Designing a minibinder against IscX

The surface this binder covered in the model was a patch of helices and neighbouring loops, where tyrosine, methionine and leucine side chains lay among acidic ones. It belongs to our target, the Fe-S assembly protein IscX from Chloroflexota.

The target sequence: MEESLPLAENNQLELYWESTYAVAMALIEMYPNTNPEEVGLSQMTDMILSLPGFSDDPSMVTERILLDIQIVWFEEASTL

The starting binder, 69 residues long: ARRARFIRGATRRFLRHLRAVLGRVRDFLEREAPRLGEGDVRARLQRYANILKYFVYYAPRHIARFAAQ

Backbone model:
Amino acid sequence: MEESLPLAENNQLELYWESTYAVAMALIEMYPNTNPEEVGLSQMTDMILSLPGFSDDPSMVTERILLDIQIVWFEEASTL
Amino acid sequence: ARRARFIRGATRRFLRHLRAVLGRVRDFLEREAPRLGEGDVRARLQRYANILKYFVYYAPRHIARFAAQ
């Protein structure tokens, strides 16, 4: 029985600015050795725009969006 | 710290975030139900559907992978 149900292809994650938790988890996966507290907001914008599946309008970013993502990123990374 | 404690904490945070998304979806649907045929409303609903897919398909896997480290 092949478990190749196409979850990878047709279920590819699409990330948006409001996907706070999903973006934070993607940041942990892609940047596992980065301290979230040391990332400037401009730098963080670039990192999020580079995430696989990020599908939102780059111009819609706000400081509040970034701070919310940073908080979750810090919380989840701190549990390791 | 035990792996079980990590999993419980991660599950609690996951459920908190899922509940927050579900609340936003419910509020959105209550507000925009009369306009569900309009393109901007459909696009927002699709975004919520994609956000919810994360909680079904990817987040449990991420929690399990981090617990194994």
């Amino acid at each position: 029985m092949e478990e190749s149900l196409p979850l990878a292809e047709n279920n590819q994650l699409e990330l948006y600015w409001e996907s706070t938790y999903a973006v934070a988890m993607a940041l942990i996966e892609m940047y596992p050795n980065t301290n979230p507290e040391e990332v400037g907001l401009s730098q963080m914008t670039d990192m999020i725009l580079s995430l696989p599946g990020f599908s939102d309008d780059p111009s819609m970013v706000t400081e509040r969006i970034l701070l919310d993502i940073q908080i979750v990123w810090f919380e989840e990374a701190s549990t390791l | 710290a035990r792996r079980a404690r990590f999993i419980r904490g991660a599950t609690r945070r996951f459920l908190r975030h899922l509940r927050a998304v579900l609340g936003r979806v419910r509020d959105f649907l209550e507000r925009e139900a009369p306009r569900l045929g309009e393109g901007d409303v459909r696009a927002r609903l699709q975004r919520y559907a994609n956000i919810l897919k994360y909680f079904v398909y990817y987040a449990p896997r991420h929690i399990a992978r981090f617990a194994a480290q």

All structures and binding effects here came from computation, not measurement.

At the start, the binder's first helix reached the target's Tyr21, Val72 and C-terminal end. Its second helix ran along the target's loop from Asn11 to Ser19 and the helix beyond. Each trial mutated the running best, initially this starting design, and was compared with it.

Trial 1. With tryptophan in place of both Arg13 and Tyr58, predicted binding moved downward. On the first helix, Arg13 had formed a salt bridge with the target's Glu76; on the second, Tyr58 had hydrogen-bonded to the target backbone from Asn11 to Leu13. The variant could not be placed reliably, and neither mutation could be blamed alone.

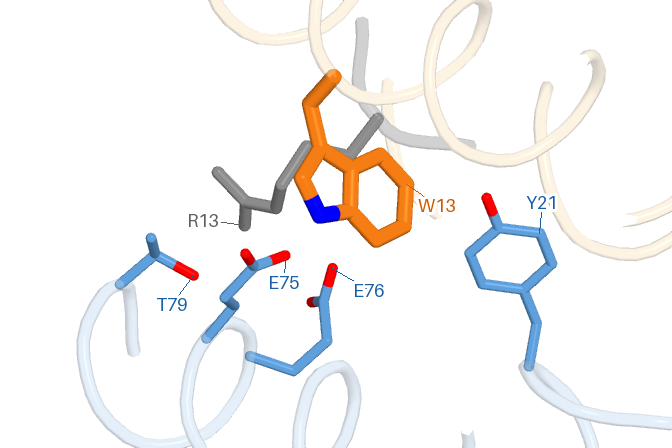
Tryptophan in place of Arg13 near target Glu76 and Thr79, with the old side chain gray, the new one orange and target residues blue. Here and below, any dashes link polar atoms that lie close in one sampled model; the text counts only contacts that most of the models share.

Trial 2. The variant with valine in place of Phe55 was predicted to be the weaker binder. This second-helix ring had rested against the target's Tyr21. No dependable pose emerged, perhaps because valine was too short to fill that space.

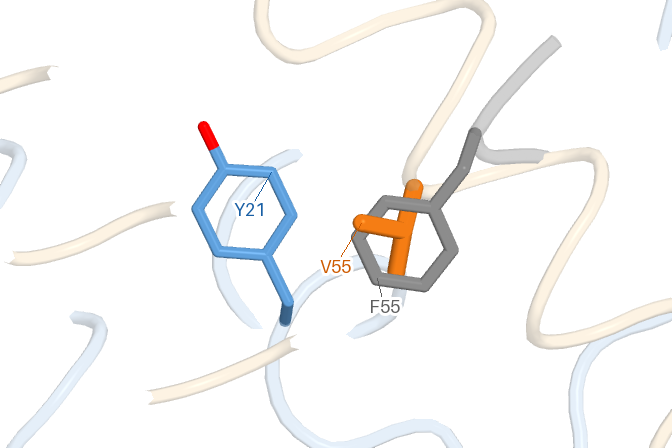
Valine in place of Phe55, beside target Tyr21.

Trial 3. Valine in place of Tyr54 and leucine in place of His62 were expected to leave the complex about as strong as before. Valine kept the target's Leu13 and Ala22 but gave up Tyr21 and Met25, while leucine lost histidine's hydrogen bond to target Glu29. The binder shifted, and its Ile51 gained target Tyr16, possibly in compensation. Neither mutation was kept.

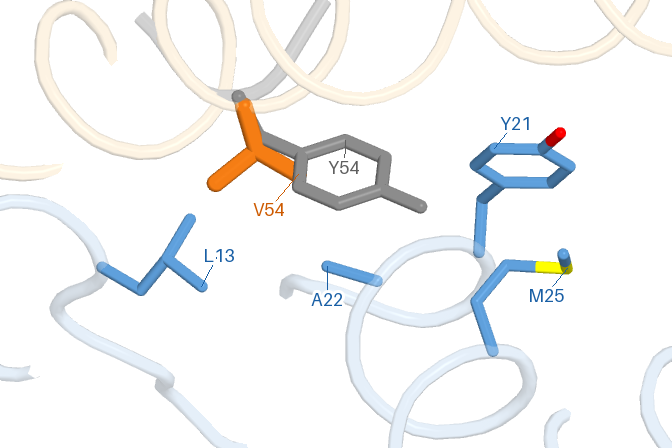
Valine in place of Tyr54, among target Leu13, Tyr21, Ala22 and Met25.

Trial 4. Next came isoleucine in place of Phe55, and computed affinity was roughly maintained. Isoleucine made no lasting contact, but the binder's Ala59 now met the target's Tyr21, which may have made up for the missing ring. The running best stayed as it was.

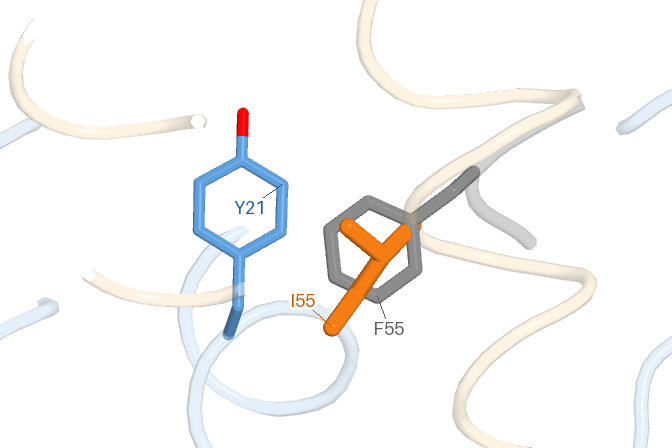
Isoleucine in place of Phe55, beside target Tyr21.

Trial 5. With histidine in place of Arg13 and methionine in place of Phe55, modelled binding fell. The old residues had met the target's Glu76 and Tyr21 respectively, and the new pose was uncertain. Histidine, shorter and mostly uncharged, would be a poor salt-bridge partner, though its effect was not isolated.

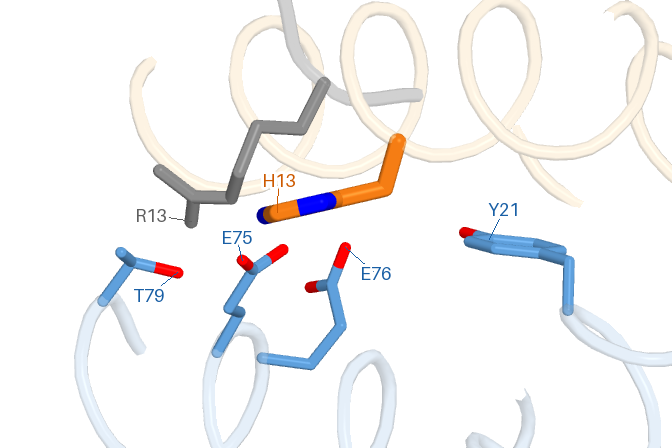
Histidine in place of Arg13, near target Glu75, Glu76 and Thr79.

Trial 6. Putting leucine in place of Tyr48 gave a weaker predicted binder. This second-helix tyrosine had held no persistent contact with the target, and the variant found no convincing pose, so the contacts did not explain the loss.

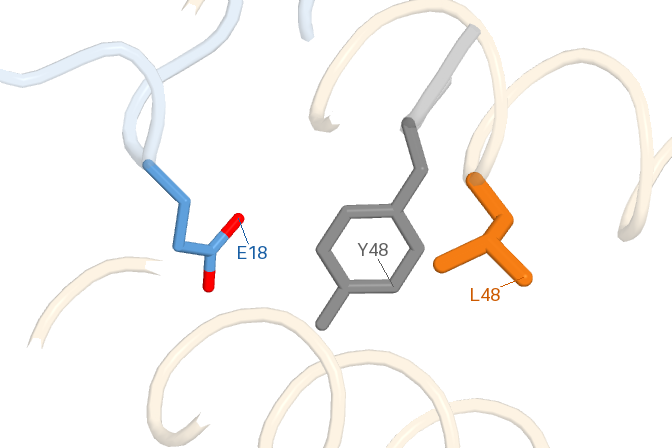
Leucine in place of Tyr48, with target Glu18.

Trial 7. Glutamate in place of Ile51 and proline in place of Phe55 were expected to weaken the complex. The original side chains had lain against the target's Ser19 and Tyr21; where their replacements sat was unclear. Either could plausibly have hurt, since glutamate brings negative charge toward an acidic surface and proline tends to break a helix.

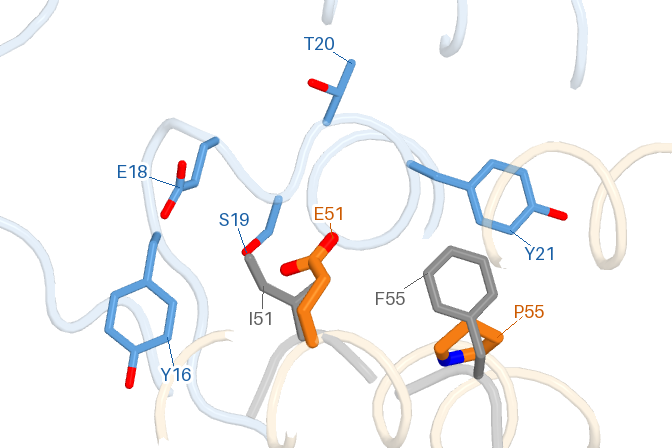
Glutamate in place of Ile51 and proline in place of Phe55, laid onto the earlier pose near target Ser19 and Tyr21.

Trial 8. For leucine in place of Ile51, computed affinity worsened. Isoleucine had touched the target's Ser19, and its isomer yielded no trustworthy pose. Since the two are equal in size, the branching of the side chain probably mattered.

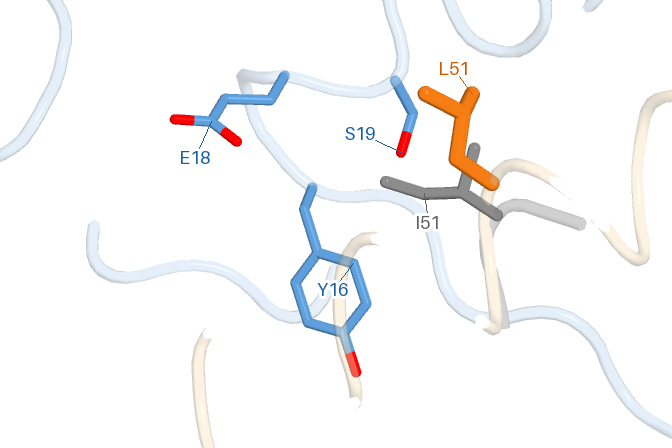
Leucine in place of Ile51, near target Tyr16, Glu18 and Ser19.

Trial 9. With asparagine in place of Tyr48, binding moved downward in the model. There had been no stable contact to lose, and the new pose was unresolved. With both a hydrophobic and a polar replacement faring worse, the tyrosine may have been supporting the binder's own structure.

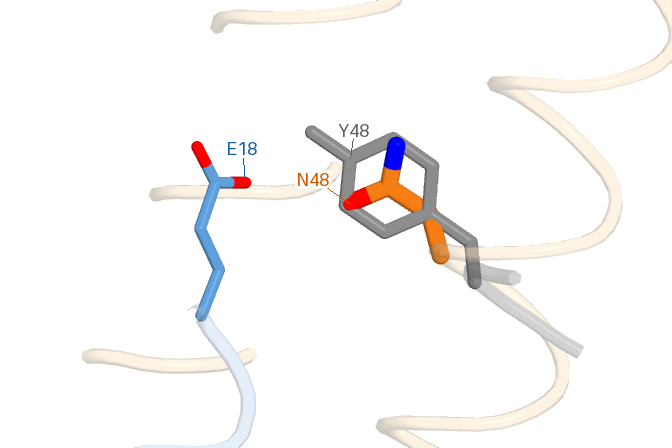
Asparagine in place of Tyr48, with target Glu18.

Trial 10. The variant with methionine in place of Arg47 and glutamine in place of Tyr58 was predicted to bind more weakly. Arg47, on the second helix, had leaned on the target's Tyr16 and paired with its Asp56. The mutations removed both that charge and the ring lying along the target's loop, and without a reliable pose their shares remained unknown.

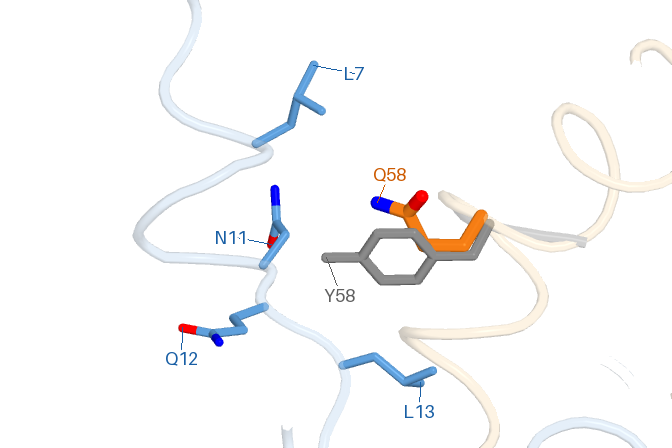
Glutamine in place of Tyr58, laid onto the earlier pose near target Asn11, Gln12 and Leu13.

Trial 11. Glutamine in place of Arg47 and lysine in place of Tyr48 were expected to loosen the complex. Glutamine could not keep the salt bridge to target Asp56, and a positive charge next door apparently did not compensate. No clear pose emerged, and losing Tyr48 might alone have accounted for the drop.

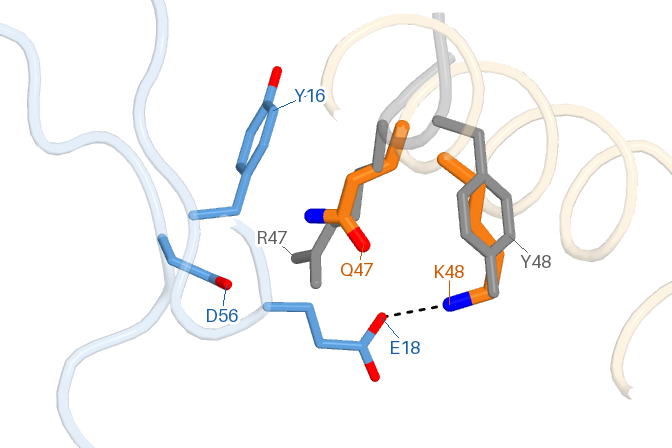
Glutamine in place of Arg47 and lysine in place of Tyr48, with target Tyr16, Glu18 and Asp56.

Trial 12. Then came phenylalanine in place of Arg47 and isoleucine in place of Phe66, and predicted affinity worsened. Gone were the charge facing target Asp56 and the ring, late in the second helix, that had touched target Met25, Ile28 and Leu80. The model could not settle on a placement, leaving the cause open.

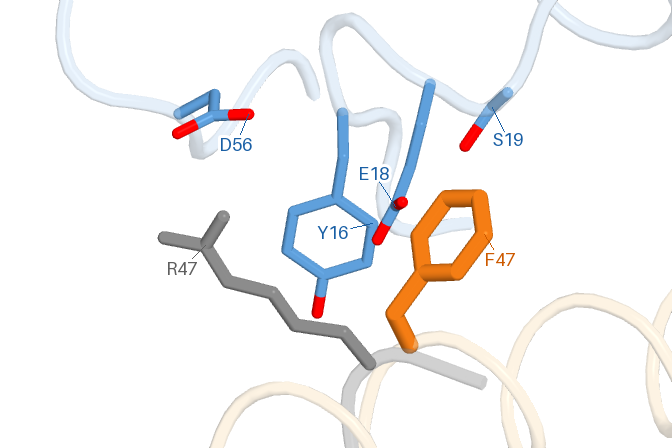
Phenylalanine in place of Arg47, laid onto the earlier pose near target Tyr16 and Asp56.

Trial 13. With alanine in place of Tyr54 and isoleucine in place of Phe66, predicted binding moved sharply upward. Tyrosine had pressed against the target's Leu13, Tyr21, Ala22 and Met25; alanine only grazed Leu13 to Leu15 and Ala22, while isoleucine met target Thr79. The binder shifted, losing some first-helix contacts, but its Arg47 gained a salt bridge to target Glu18, its Ile51 reached target Tyr16 and its Tyr57 reached target Asn10. Removing bulk may have let the second helix seat better, though neither mutation was tested alone. Both entered the running best.

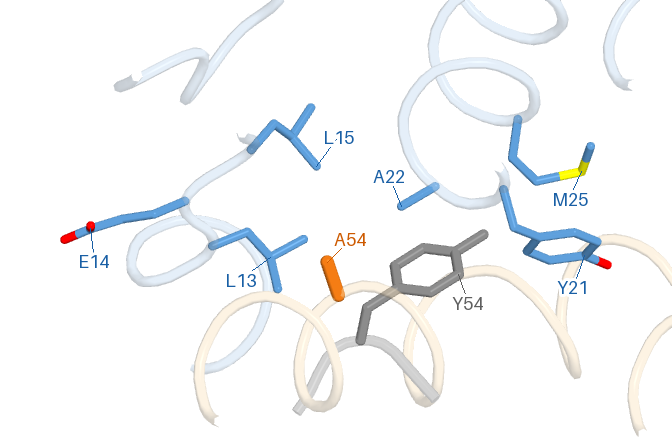
Alanine in place of Tyr54, among target Leu13, Tyr21, Ala22 and Met25.

Trial 14. The variant with phenylalanine in place of both Tyr58 and His62 was by far the weaker binder in the model. In the shifted pose, Tyr58 had lain across the target's Ala22, Met25, Ala26 and Glu29, and His62 had hydrogen-bonded to target Glu76. The new rings kept some hydrophobic packing but lost both glutamates, and the binder's Arg61 lost its salt bridge to target Glu29. This suggested a role for the polar atoms of at least one original ring.

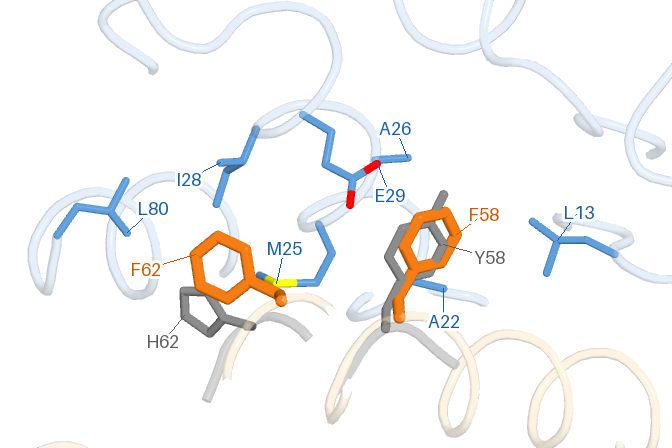
Phenylalanine in place of Tyr58 and His62, near target Ala22, Met25, Glu29 and Leu80.

Trial 15. Leucine in place of Phe6 and serine in place of Lys53 were expected to strengthen the complex. On the first helix, Phe6 had by now lost its hold on the target, whereas leucine reached target Thr79. Lysine had only brushed target Leu13, so serine gave up little. The new packing may have helped, but the credit belonged to the pair, and both were carried forward.

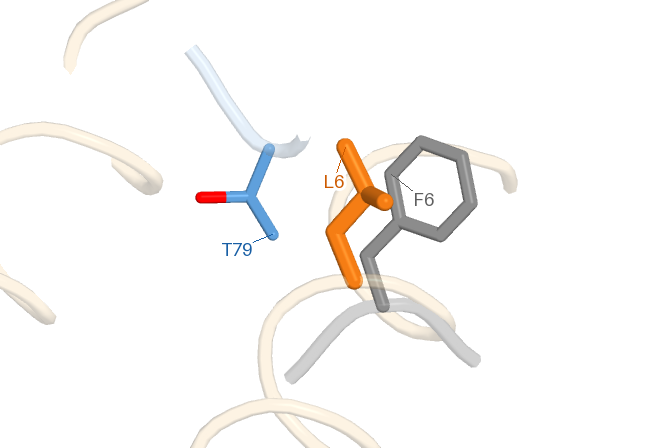
Leucine in place of Phe6, beside target Thr79.

Trial 16. For glycine in place of Asn50 and isoleucine in place of Tyr58, computed affinity worsened greatly. Glycine lost asparagine's hydrogen bonds to the target's Glu14 and Tyr16, and may also have destabilized the second helix. Isoleucine found target Leu7 and Tyr21 but let go of Ala26 and Glu29. The binder's Arg47 also parted from target Glu18.

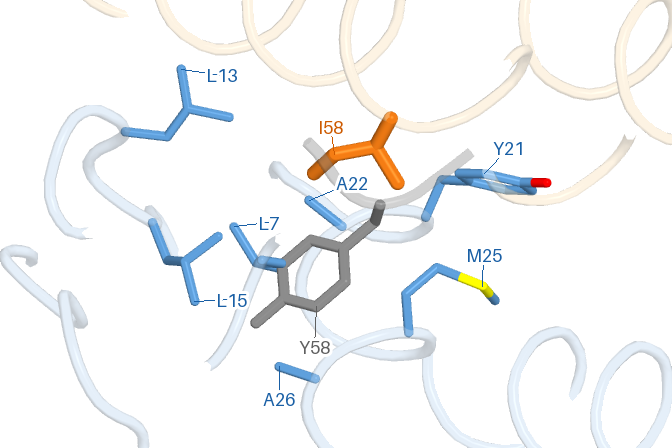
Isoleucine in place of Tyr58, among target Leu7, Leu13, Tyr21, Ala22 and Met25.

Trial 17. With isoleucine in place of Arg47 and tryptophan in place of Ala54, modelled binding dropped steeply. Isoleucine kept target Tyr16 but lost the salt bridges to Glu18 and Asp56. Tryptophan packed where alanine had hardly reached and hydrogen-bonded to the backbone of target Glu14, yet the binder shifted and its Asn50 lost its hydrogen bonds. The large ring may have displaced better interactions than it made.

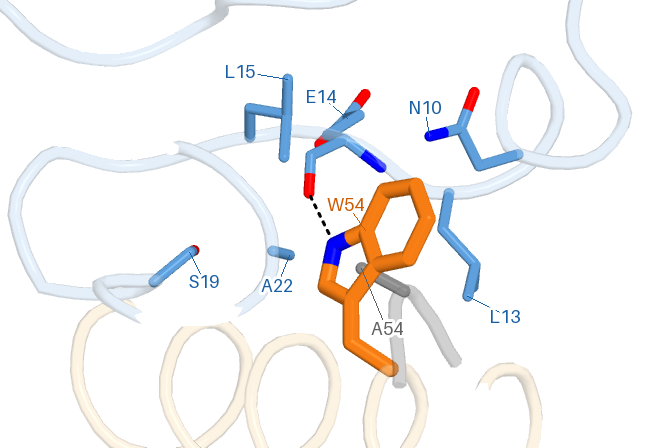
Tryptophan in place of Ala54, near target Leu13, Glu14, Leu15 and Ala22.

Trial 18. The variant with phenylalanine in place of both Arg47 and His62 was predicted to be neither clearly stronger nor weaker. Phe47 lay against target Tyr16 and Glu18, and Phe62 kept histidine's packing partners without its hydrogen bond. The binder's Arg44 picked up a salt bridge to target Glu18, perhaps offsetting those Arg47 had made. The pair was not kept.

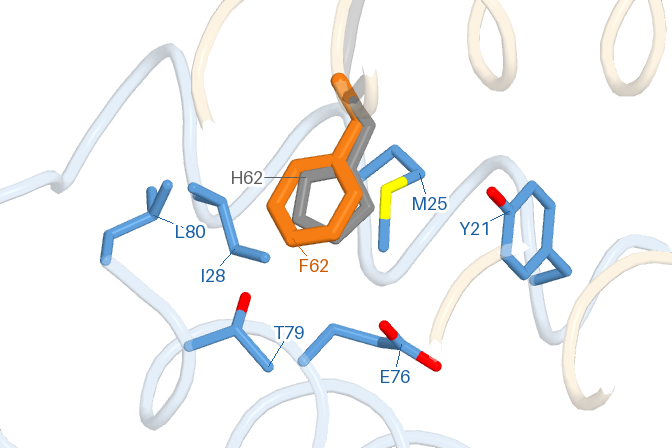
Phenylalanine in place of His62, near target Met25, Glu76 and Leu80.

Trial 19. Methionine in place of Phe55 was expected to strengthen the complex. Both side chains rested on the target's Tyr21, and the binder's Leu6 lost target Thr79, so the contacts offered no clear explanation. Flexible methionine may simply have fitted the tyrosine better. It had fared worse in trial 5, but with a second mutation and in an earlier design. Here it stood alone and was kept.

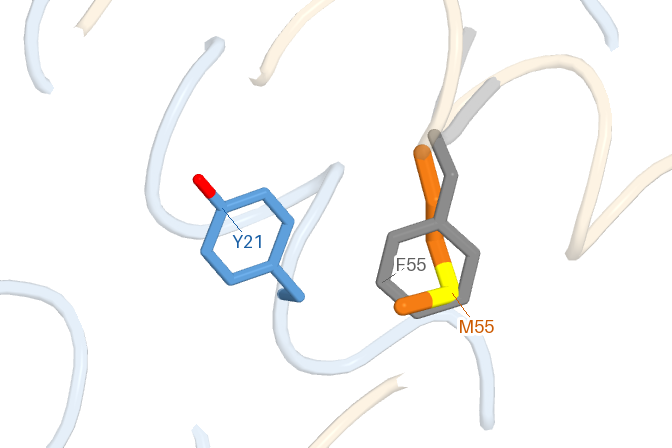
Methionine in place of Phe55, beside target Tyr21.

That variant was the best overall, carrying Leu6, Ser53, Ala54, Met55 and Ile66. It ranked far above the start, with a confidently predicted interface.

Its sequence: ARRARLIRGATRRFLRHLRAVLGRVRDFLEREAPRLGEGDVRARLQRYANILSAMVYYAPRHIARIAAQ

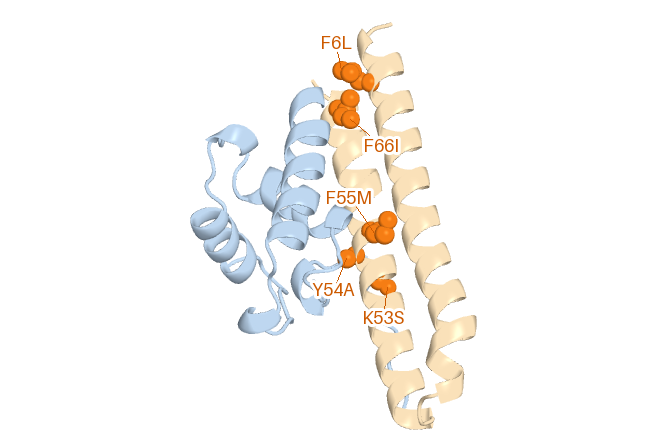
The whole final complex, with the target pale blue, the binder pale orange and side chains that differ from the start as orange spheres.

So what did this target want? The predictions favored a second helix that carried most of the interface, with positive charges facing the target's acids: Arg47 toward Glu18 and Asp56, and Arg61 toward Glu29, joined from the first helix by Arg13 toward Glu76. Replacing Arg47 was tolerated only once, in a variant where the binder's Arg44 reached target Glu18.

Between those charges, they favored the binder's Asn50 for hydrogen bonds to the target's loop, its branched Ile51 against target Tyr16 and Ser19, its flexible Met55 on target Tyr21, and its Tyr58 across the target helix from Ala22 to Glu29. Binder position 62 suited histidine, though phenylalanine passed in one pairing. Smaller side chains did well in pairs, above all Ala54 with Ile66, and also Leu6 with Ser53.

In the binder, the predictions argued against valine at 55, leucine at 51 and replacing Tyr48, despite its lack of target contacts. Less directly, since these came with other mutations, they discouraged tryptophan at 54, glutamate at 51, proline or glycine within the second helix, and giving up Arg13 or Tyr58.